Researcher: The binder covers a surface of loops and helices, mixing hydrophobic and charged side chains, on a putative zinc ribbon domain-containing protein from Bacteroidota.

Target sequence: MKTTDMNICQNCGIPIRSMSDFGTYADGSANTDYCFDCYQDGLFTDHIITLEEKMARNIAIAQKLGMTRSKAHQMAKSKLRGLSRWHKSRKKVSSKKKEQGDT

Starting helical minibinder: NKEEEEEKKEVKRLIKETKDLLDFLALNFGGESEKFINFSDKLLKIIKKKGGLSLKEKREKLKELKKEIEKNIKKNDKKEKNQ

Predicted starting complex, target first:
Amino acid sequence: MKTTDMNICQNCGIPIRSMSDFGTYADGSANTDYCFDCYQDGLFTDHIITLEEKMARNIAIAQKLGMTRSKAHQMAKSKLRGLSRWHKSRKKVSSKKKEQGDT
Amino acid sequence: NKEEEEEKKEVKRLIKETKDLLDFLALNFGGESEKFINFSDKLLKIIKKKGGLSLKEKREKLKELKKEIEKNIKKNDKKEKNQ
């Protein structure tokens, strides 16, 4: 049992602890796999974030916060750990709703 | 209404930026930390549709939250240098 007391949004990775903060299907019922900002009315609100996008965003954040290029690269390496967690979580939705919200 | 649509786009942009900062914090300093969970809860409260906040209020609160998260990341970075 991976998530007995806490749900993590399978798209953005944010923990969700309140029932009112889950995403919604078209009929208004809760989708406990996503937060309401990622999944509304049965649809994703934006595209699913890729590993390359996460790496680029992490490097940009590190540099914006004044870290050196070397440090930004070091921090981007730790994304592999986050990817594994992200990959495991997205296994449930890998082919389910992917096509309706893209492009 | 163009002014409303521009403000919605700005709020959407700030939400994405805040989520990126939280993902950065989780990936580099831990996704189960009390600070990470508290920041995530604050984000969800700000952007909740039934929360009663105007777009302008959401924008301002998101800017403040981003600043808090950035400060926390810098604090964690300093601690690692001292180790």

Modeller: Every structure and binding outcome here is a computed prediction, with nothing measured. Residues are the binder's unless assigned to the target.

Researcher: In helix 1, K16 forms a salt bridge with target D46. What does K16->R do?

Modeller: Expected binding is about unchanged. Arginine leaves that bridge to lie against target R57, where packing may offset charge repulsion. The start remains the running best.

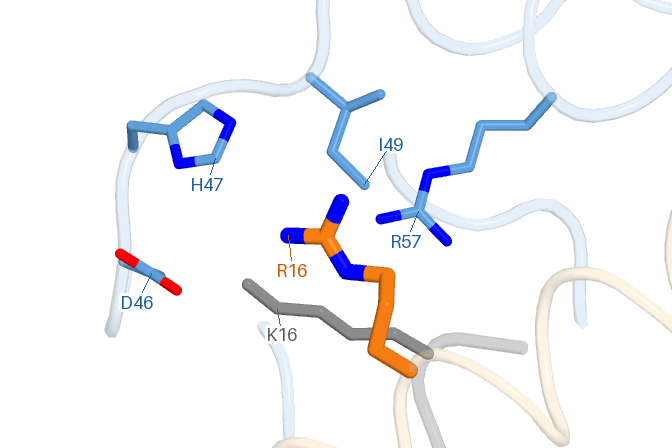
K16->R near target D46 and R57, with the old side chain gray, the new orange and target residues blue. Dashes in these pictures mark polar contacts in a single prediction; some don't hold up in repeat predictions, and the text doesn't count them.

Researcher: In helix 2, K48 pairs with target D21 and touches target F36. And K48->P?

Modeller: It is expected to be a weaker binder. No reliable placement emerges, perhaps because proline disrupts the helix.

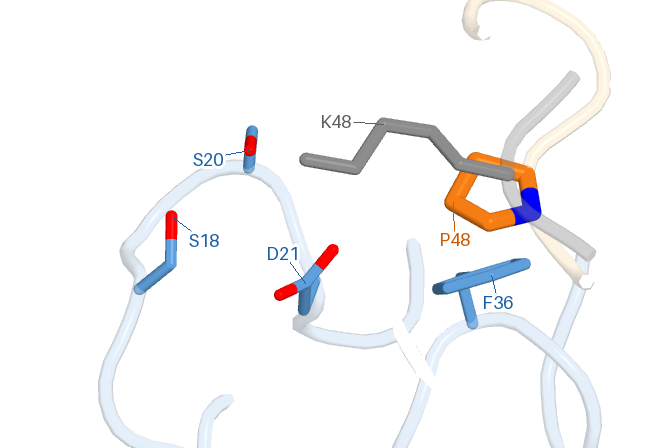
K48->P overlaid on the earlier pose, near target D21 and F36.

Researcher: What about F29->Y, E32->K and E80->R? F29 rests on target M75, while the glutamates graze target M6 and K71.

Modeller: Expect a similar binder. Y29 only brushes the target, K32 has no stable partner, and R80 nears the like-charged target K71, suggesting tolerant positions.

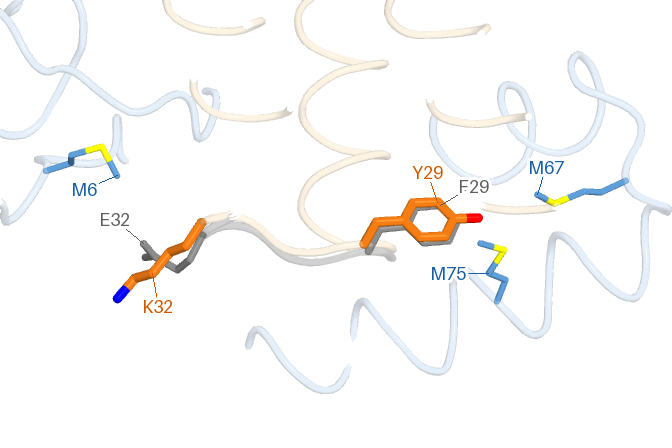
F29->Y and E32->K near target M6, M67 and M75.

Researcher: I47 touches target F36 and D37, K48 bridges to target D21, and D77 to target K71. How do I47->V, K48->R and D77->H fare?

Modeller: Together they give a weaker predicted binder. R48 keeps its bridge, but H77 has none and packing on target F36 fades; either loss could matter.

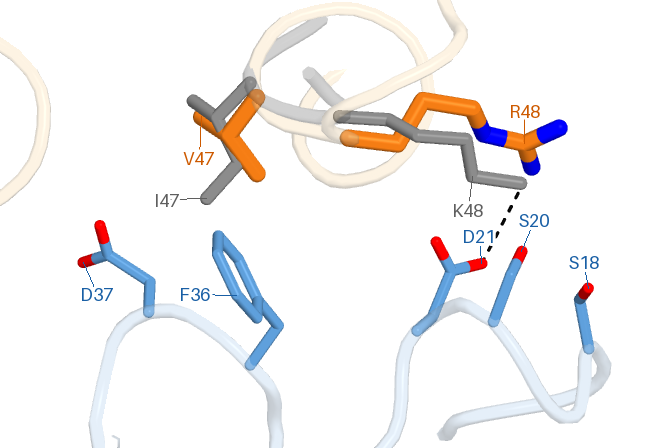
K48->R and I47->V near target D21, F36 and D37.

Researcher: L21 sits against target I61. What follows from L21->F?

Modeller: A weaker binder is expected. Its pose is uncertain; the ring may be too bulky here.

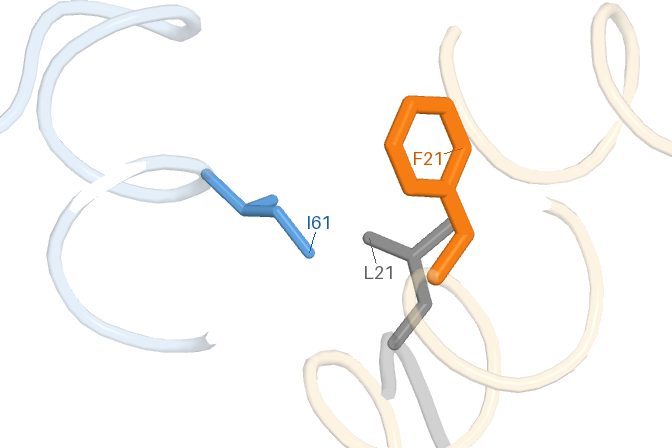
L21->F beside target I61.

Researcher: And D20->P, E32->A and I73->V? D20 pairs with target R57, E32 grazes target M6, and I73 meets target L65.

Modeller: Predicted strength stays comparable. P20 trades the bridge for packing on target I61, possibly compensating, while A32 and V73 make little contact.

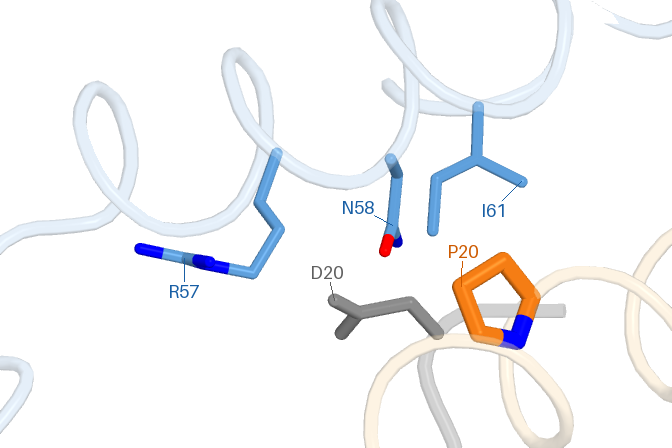
D20->P near target R57 and I61.

Researcher: The binder's F36, in helix 2, lies on target P15. What about F36->V?

Modeller: This is expected to be a stronger binder, and becomes the running best. V36 still touches target P15, I37 joins it, and S40 hydrogen-bonds to that proline's backbone. The smaller side chain probably lets the helix settle closer.

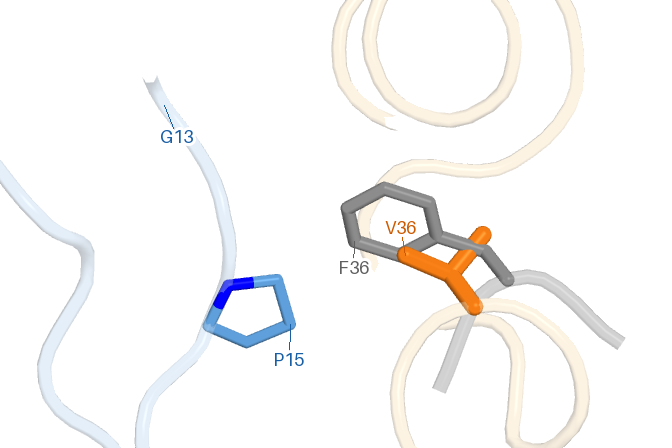
F36->V near target G13 and P15.

Researcher: L27 now leans on target K79. Does L27->I matter?

Modeller: The prediction is a weaker binder. Isoleucine adds target L80 and L83, but S40 loses its hydrogen bond, so the different branching may shift the fit.

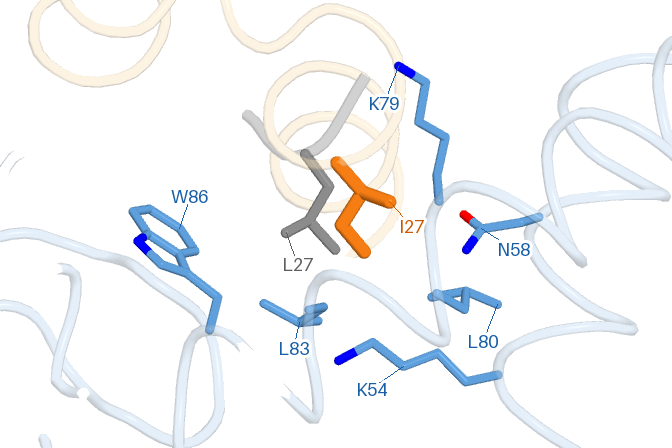
L27->I near target K79, L80 and L83.

Researcher: K19 bridges to target D37, D20 to target R57, and S40 bonds to target P15. What of K19->V, D20->E and S40->E?

Modeller: Expect a far weaker binder, with no dependable pose. Losing lysine's charge or crowding the target loop could be responsible, but the mutations aren't separated.

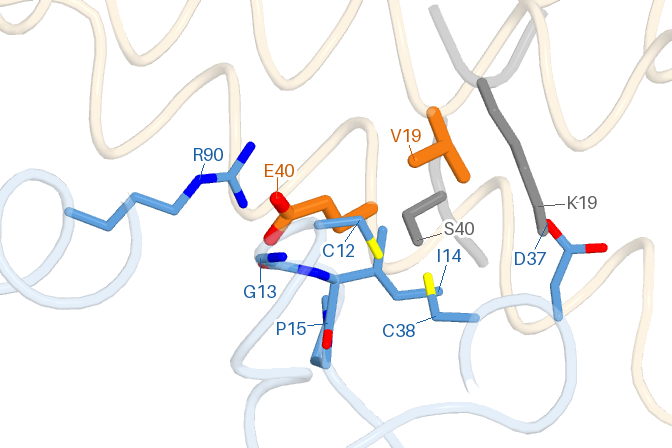
K19->V and S40->E near target I14, P15 and D37.

Researcher: And K48->R alone, where lysine contacts target S20, D21 and F36?

Modeller: That is expected to be a weaker binder. Arginine keeps only the bridge to target D21, and L44 leaves target I14, suggesting a poorer fit in this design.

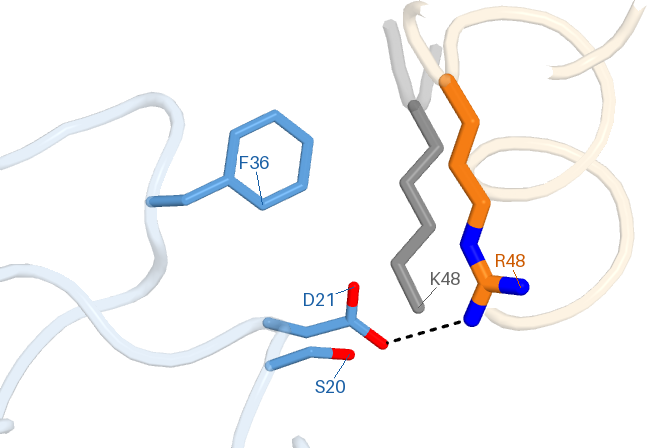
K48->R near target S20, D21 and F36.

Researcher: Suppose K48->R comes with K74->R and D77->H? In helix 3, K74 touches target L65, and D77 target M67 and K71.

Modeller: A far weaker binder is predicted. Both arginines keep their packing, while H77 meets target G66 and M67 without a salt bridge. These modest changes hardly explain the drop.

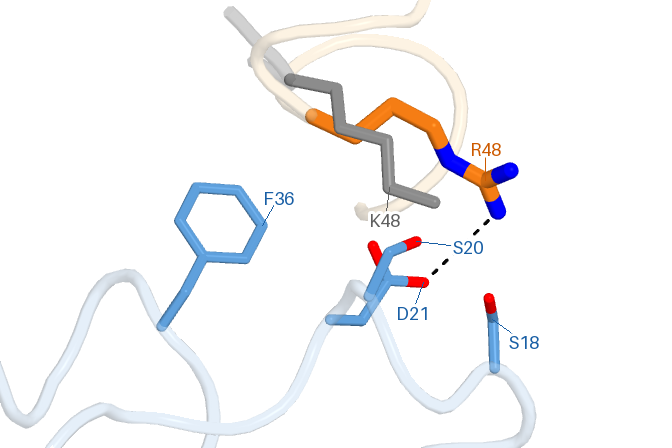
K48->R near target S18, D21 and F36.

Researcher: K16, D23 and D77 bridge to target D46, K54 and K71, respectively. What about K16->R, D23->G and D77->H?

Modeller: The trio is expected to make a stronger binder and is carried forward. Those bridges vanish: R16 lies against target R57, G23 skims the loop around target G13, and H77 hydrogen-bonds to the backbone of target L65. E34 gains a bridge to target R17. Glycine may allow a closer approach, though no trial isolates it.

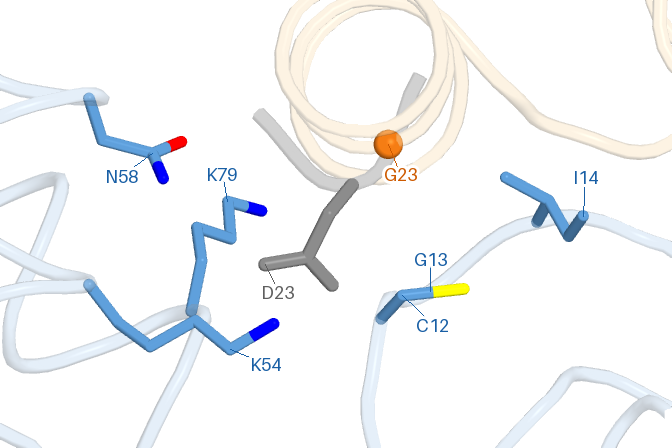
D23->G near target C12, G13, I14 and K54.

Researcher: Then I47->V, K48->R and E68->D? I47 touches target F36 and D37, K48 target S20, D21 and F36, and E68 nothing consistently.

Modeller: Expect a stronger binder, the new running best. V47 and R48 retain those partners, D68 stays free, and K19 gains target C38. Since the first two mutations also appeared in a losing trial, their value probably depends on the surrounding sequence.

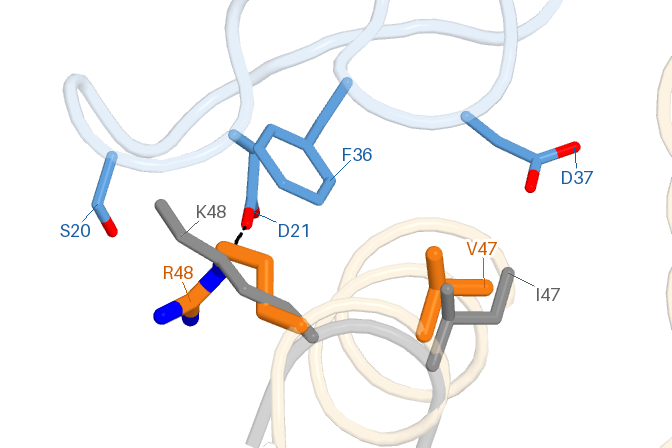
K48->R and I47->V near target S20, D21, F36 and D37.

Researcher: V36 rests on target P15. What does the reversal V36->F do?

Modeller: It is expected to be a far weaker binder. The ring still touches target P15, but L27 loses target G13 and L83, and K19 loses target C38. Bulk here plausibly displaces the neighbouring helix.

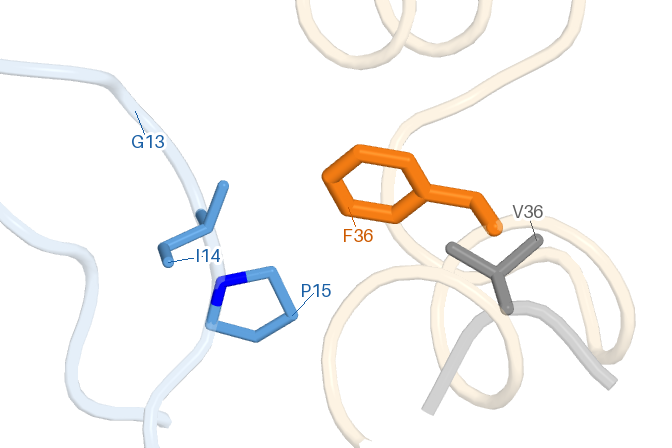
V36->F near target G13, I14 and P15.

Researcher: R16 is near target R57, I37 covers target M6, P15 and R17, and N38 hydrogen-bonds to target R17. How about R16->H, I37->M and N38->Q?

Modeller: The expected result is a much weaker binder. H16 grazes target D37 and M37 keeps its partners, but Q38 loses the hydrogen bond, which may contribute.

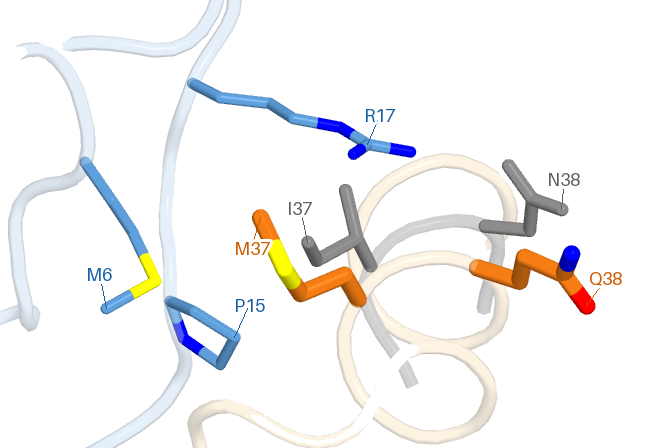
I37->M and N38->Q near target M6, P15 and R17.

Researcher: And I37->Q, V47->T and R48->N? I37 covers that same patch, while V47 and R48 share target F36.

Modeller: A far weaker binder is expected. Q37 retains only target R17, T47 only target F36, and N48 disengages. Lost hydrophobic packing and the missing bridge to target D21 are likely causes.

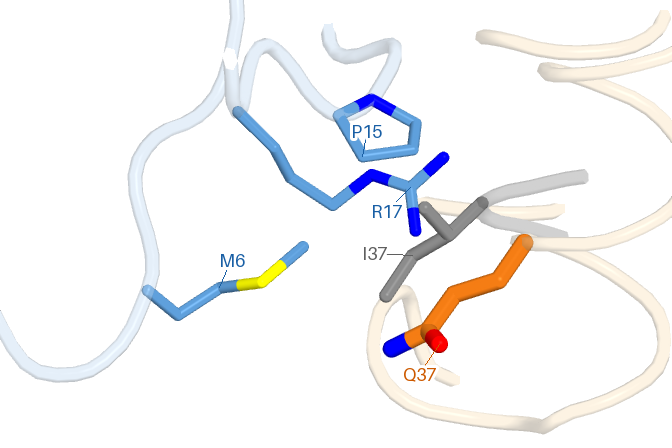
I37->Q near target M6, P15 and R17.

Researcher: L43 scarcely reaches target I14. What happens with L43->Y?

Modeller: Predictions make it a much weaker binder. Tyrosine hydrogen-bonds to target D37, but N38 loses its bond to target R17 and F24 leaves target L65. Accommodating the ring may disturb the wider interface.

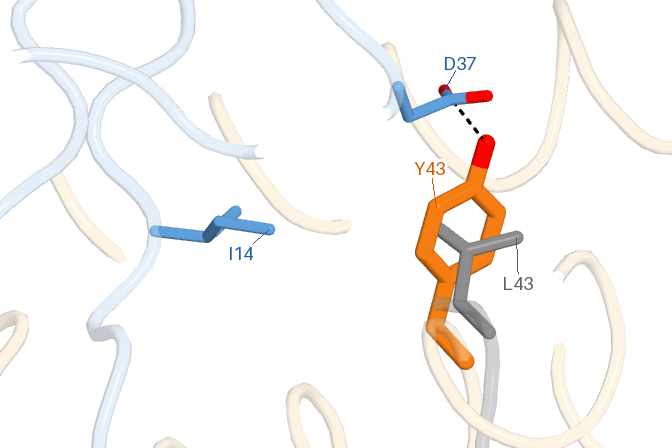
L43->Y near target I14 and D37.

Researcher: L44 nestles among target I14, D21 and C35. And L44->D?

Modeller: This is expected to be a far weaker binder. Aspartate holds no lasting contact, probably because its charge suits neither the hydrophobic target I14 nor the acidic target D21.

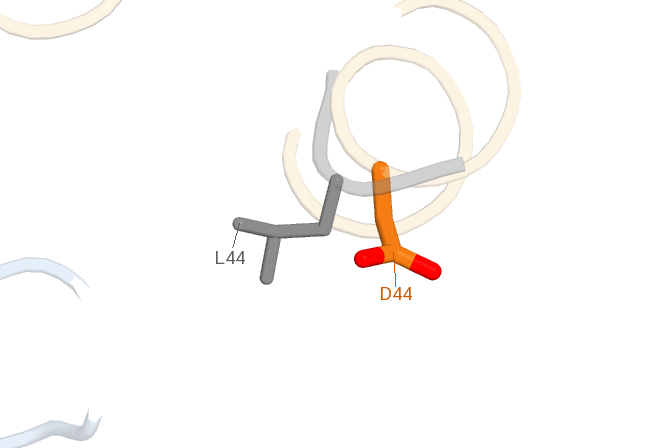
L44->D, with the old binder overlaid on the new pose and no target residue close enough to draw.

Researcher: Which design is best overall?

Modeller: The one carrying K16->R, D23->G, F36->V, I47->V, K48->R, E68->D and D77->H. It is expected to be a far stronger binder than the start, with a confidently predicted interface.

Final sequence: NKEEEEEKKEVKRLIRETKDLLGFLALNFGGESEKVINFSDKLLKIVRKKGGLSLKEKREKLKELKKDIEKNIKKNHKKEKNQ

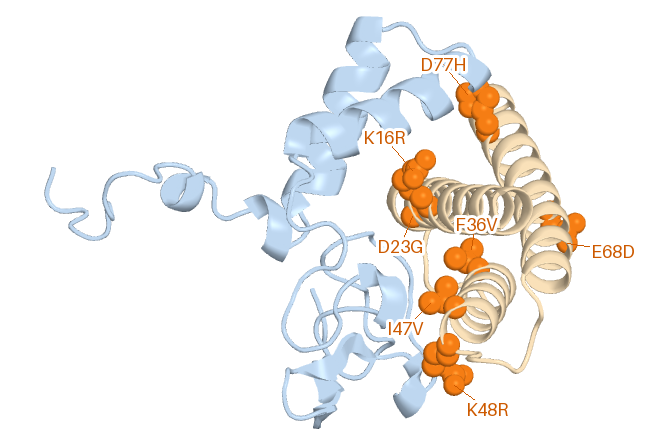
The final complex, with the target pale blue, the binder pale orange and mutated side chains as orange spheres.

Researcher: What does this target want from a binder?

Modeller: The predictions favor helix 2 fitting closely around target I14 and P15, with compact V36 and hydrophobic L44, both supported by single mutations. Combined trials also point to hydrophobic I37, small hydrogen-bonding S40, N38 facing target R17, and positive charges at 19 and 48 for target D37 and D21. Whether lysine or arginine suits 48 seems to depend on context. Nonpolar L21, F24 and L27 cover the target's helices, and H77 reaches its backbone.

The predictions disfavor aromatic rings at 21, 36 and 43, isoleucine at 27, aspartate at 44 and proline at 48. Overall, they appear to favor close fit over keeping every salt bridge.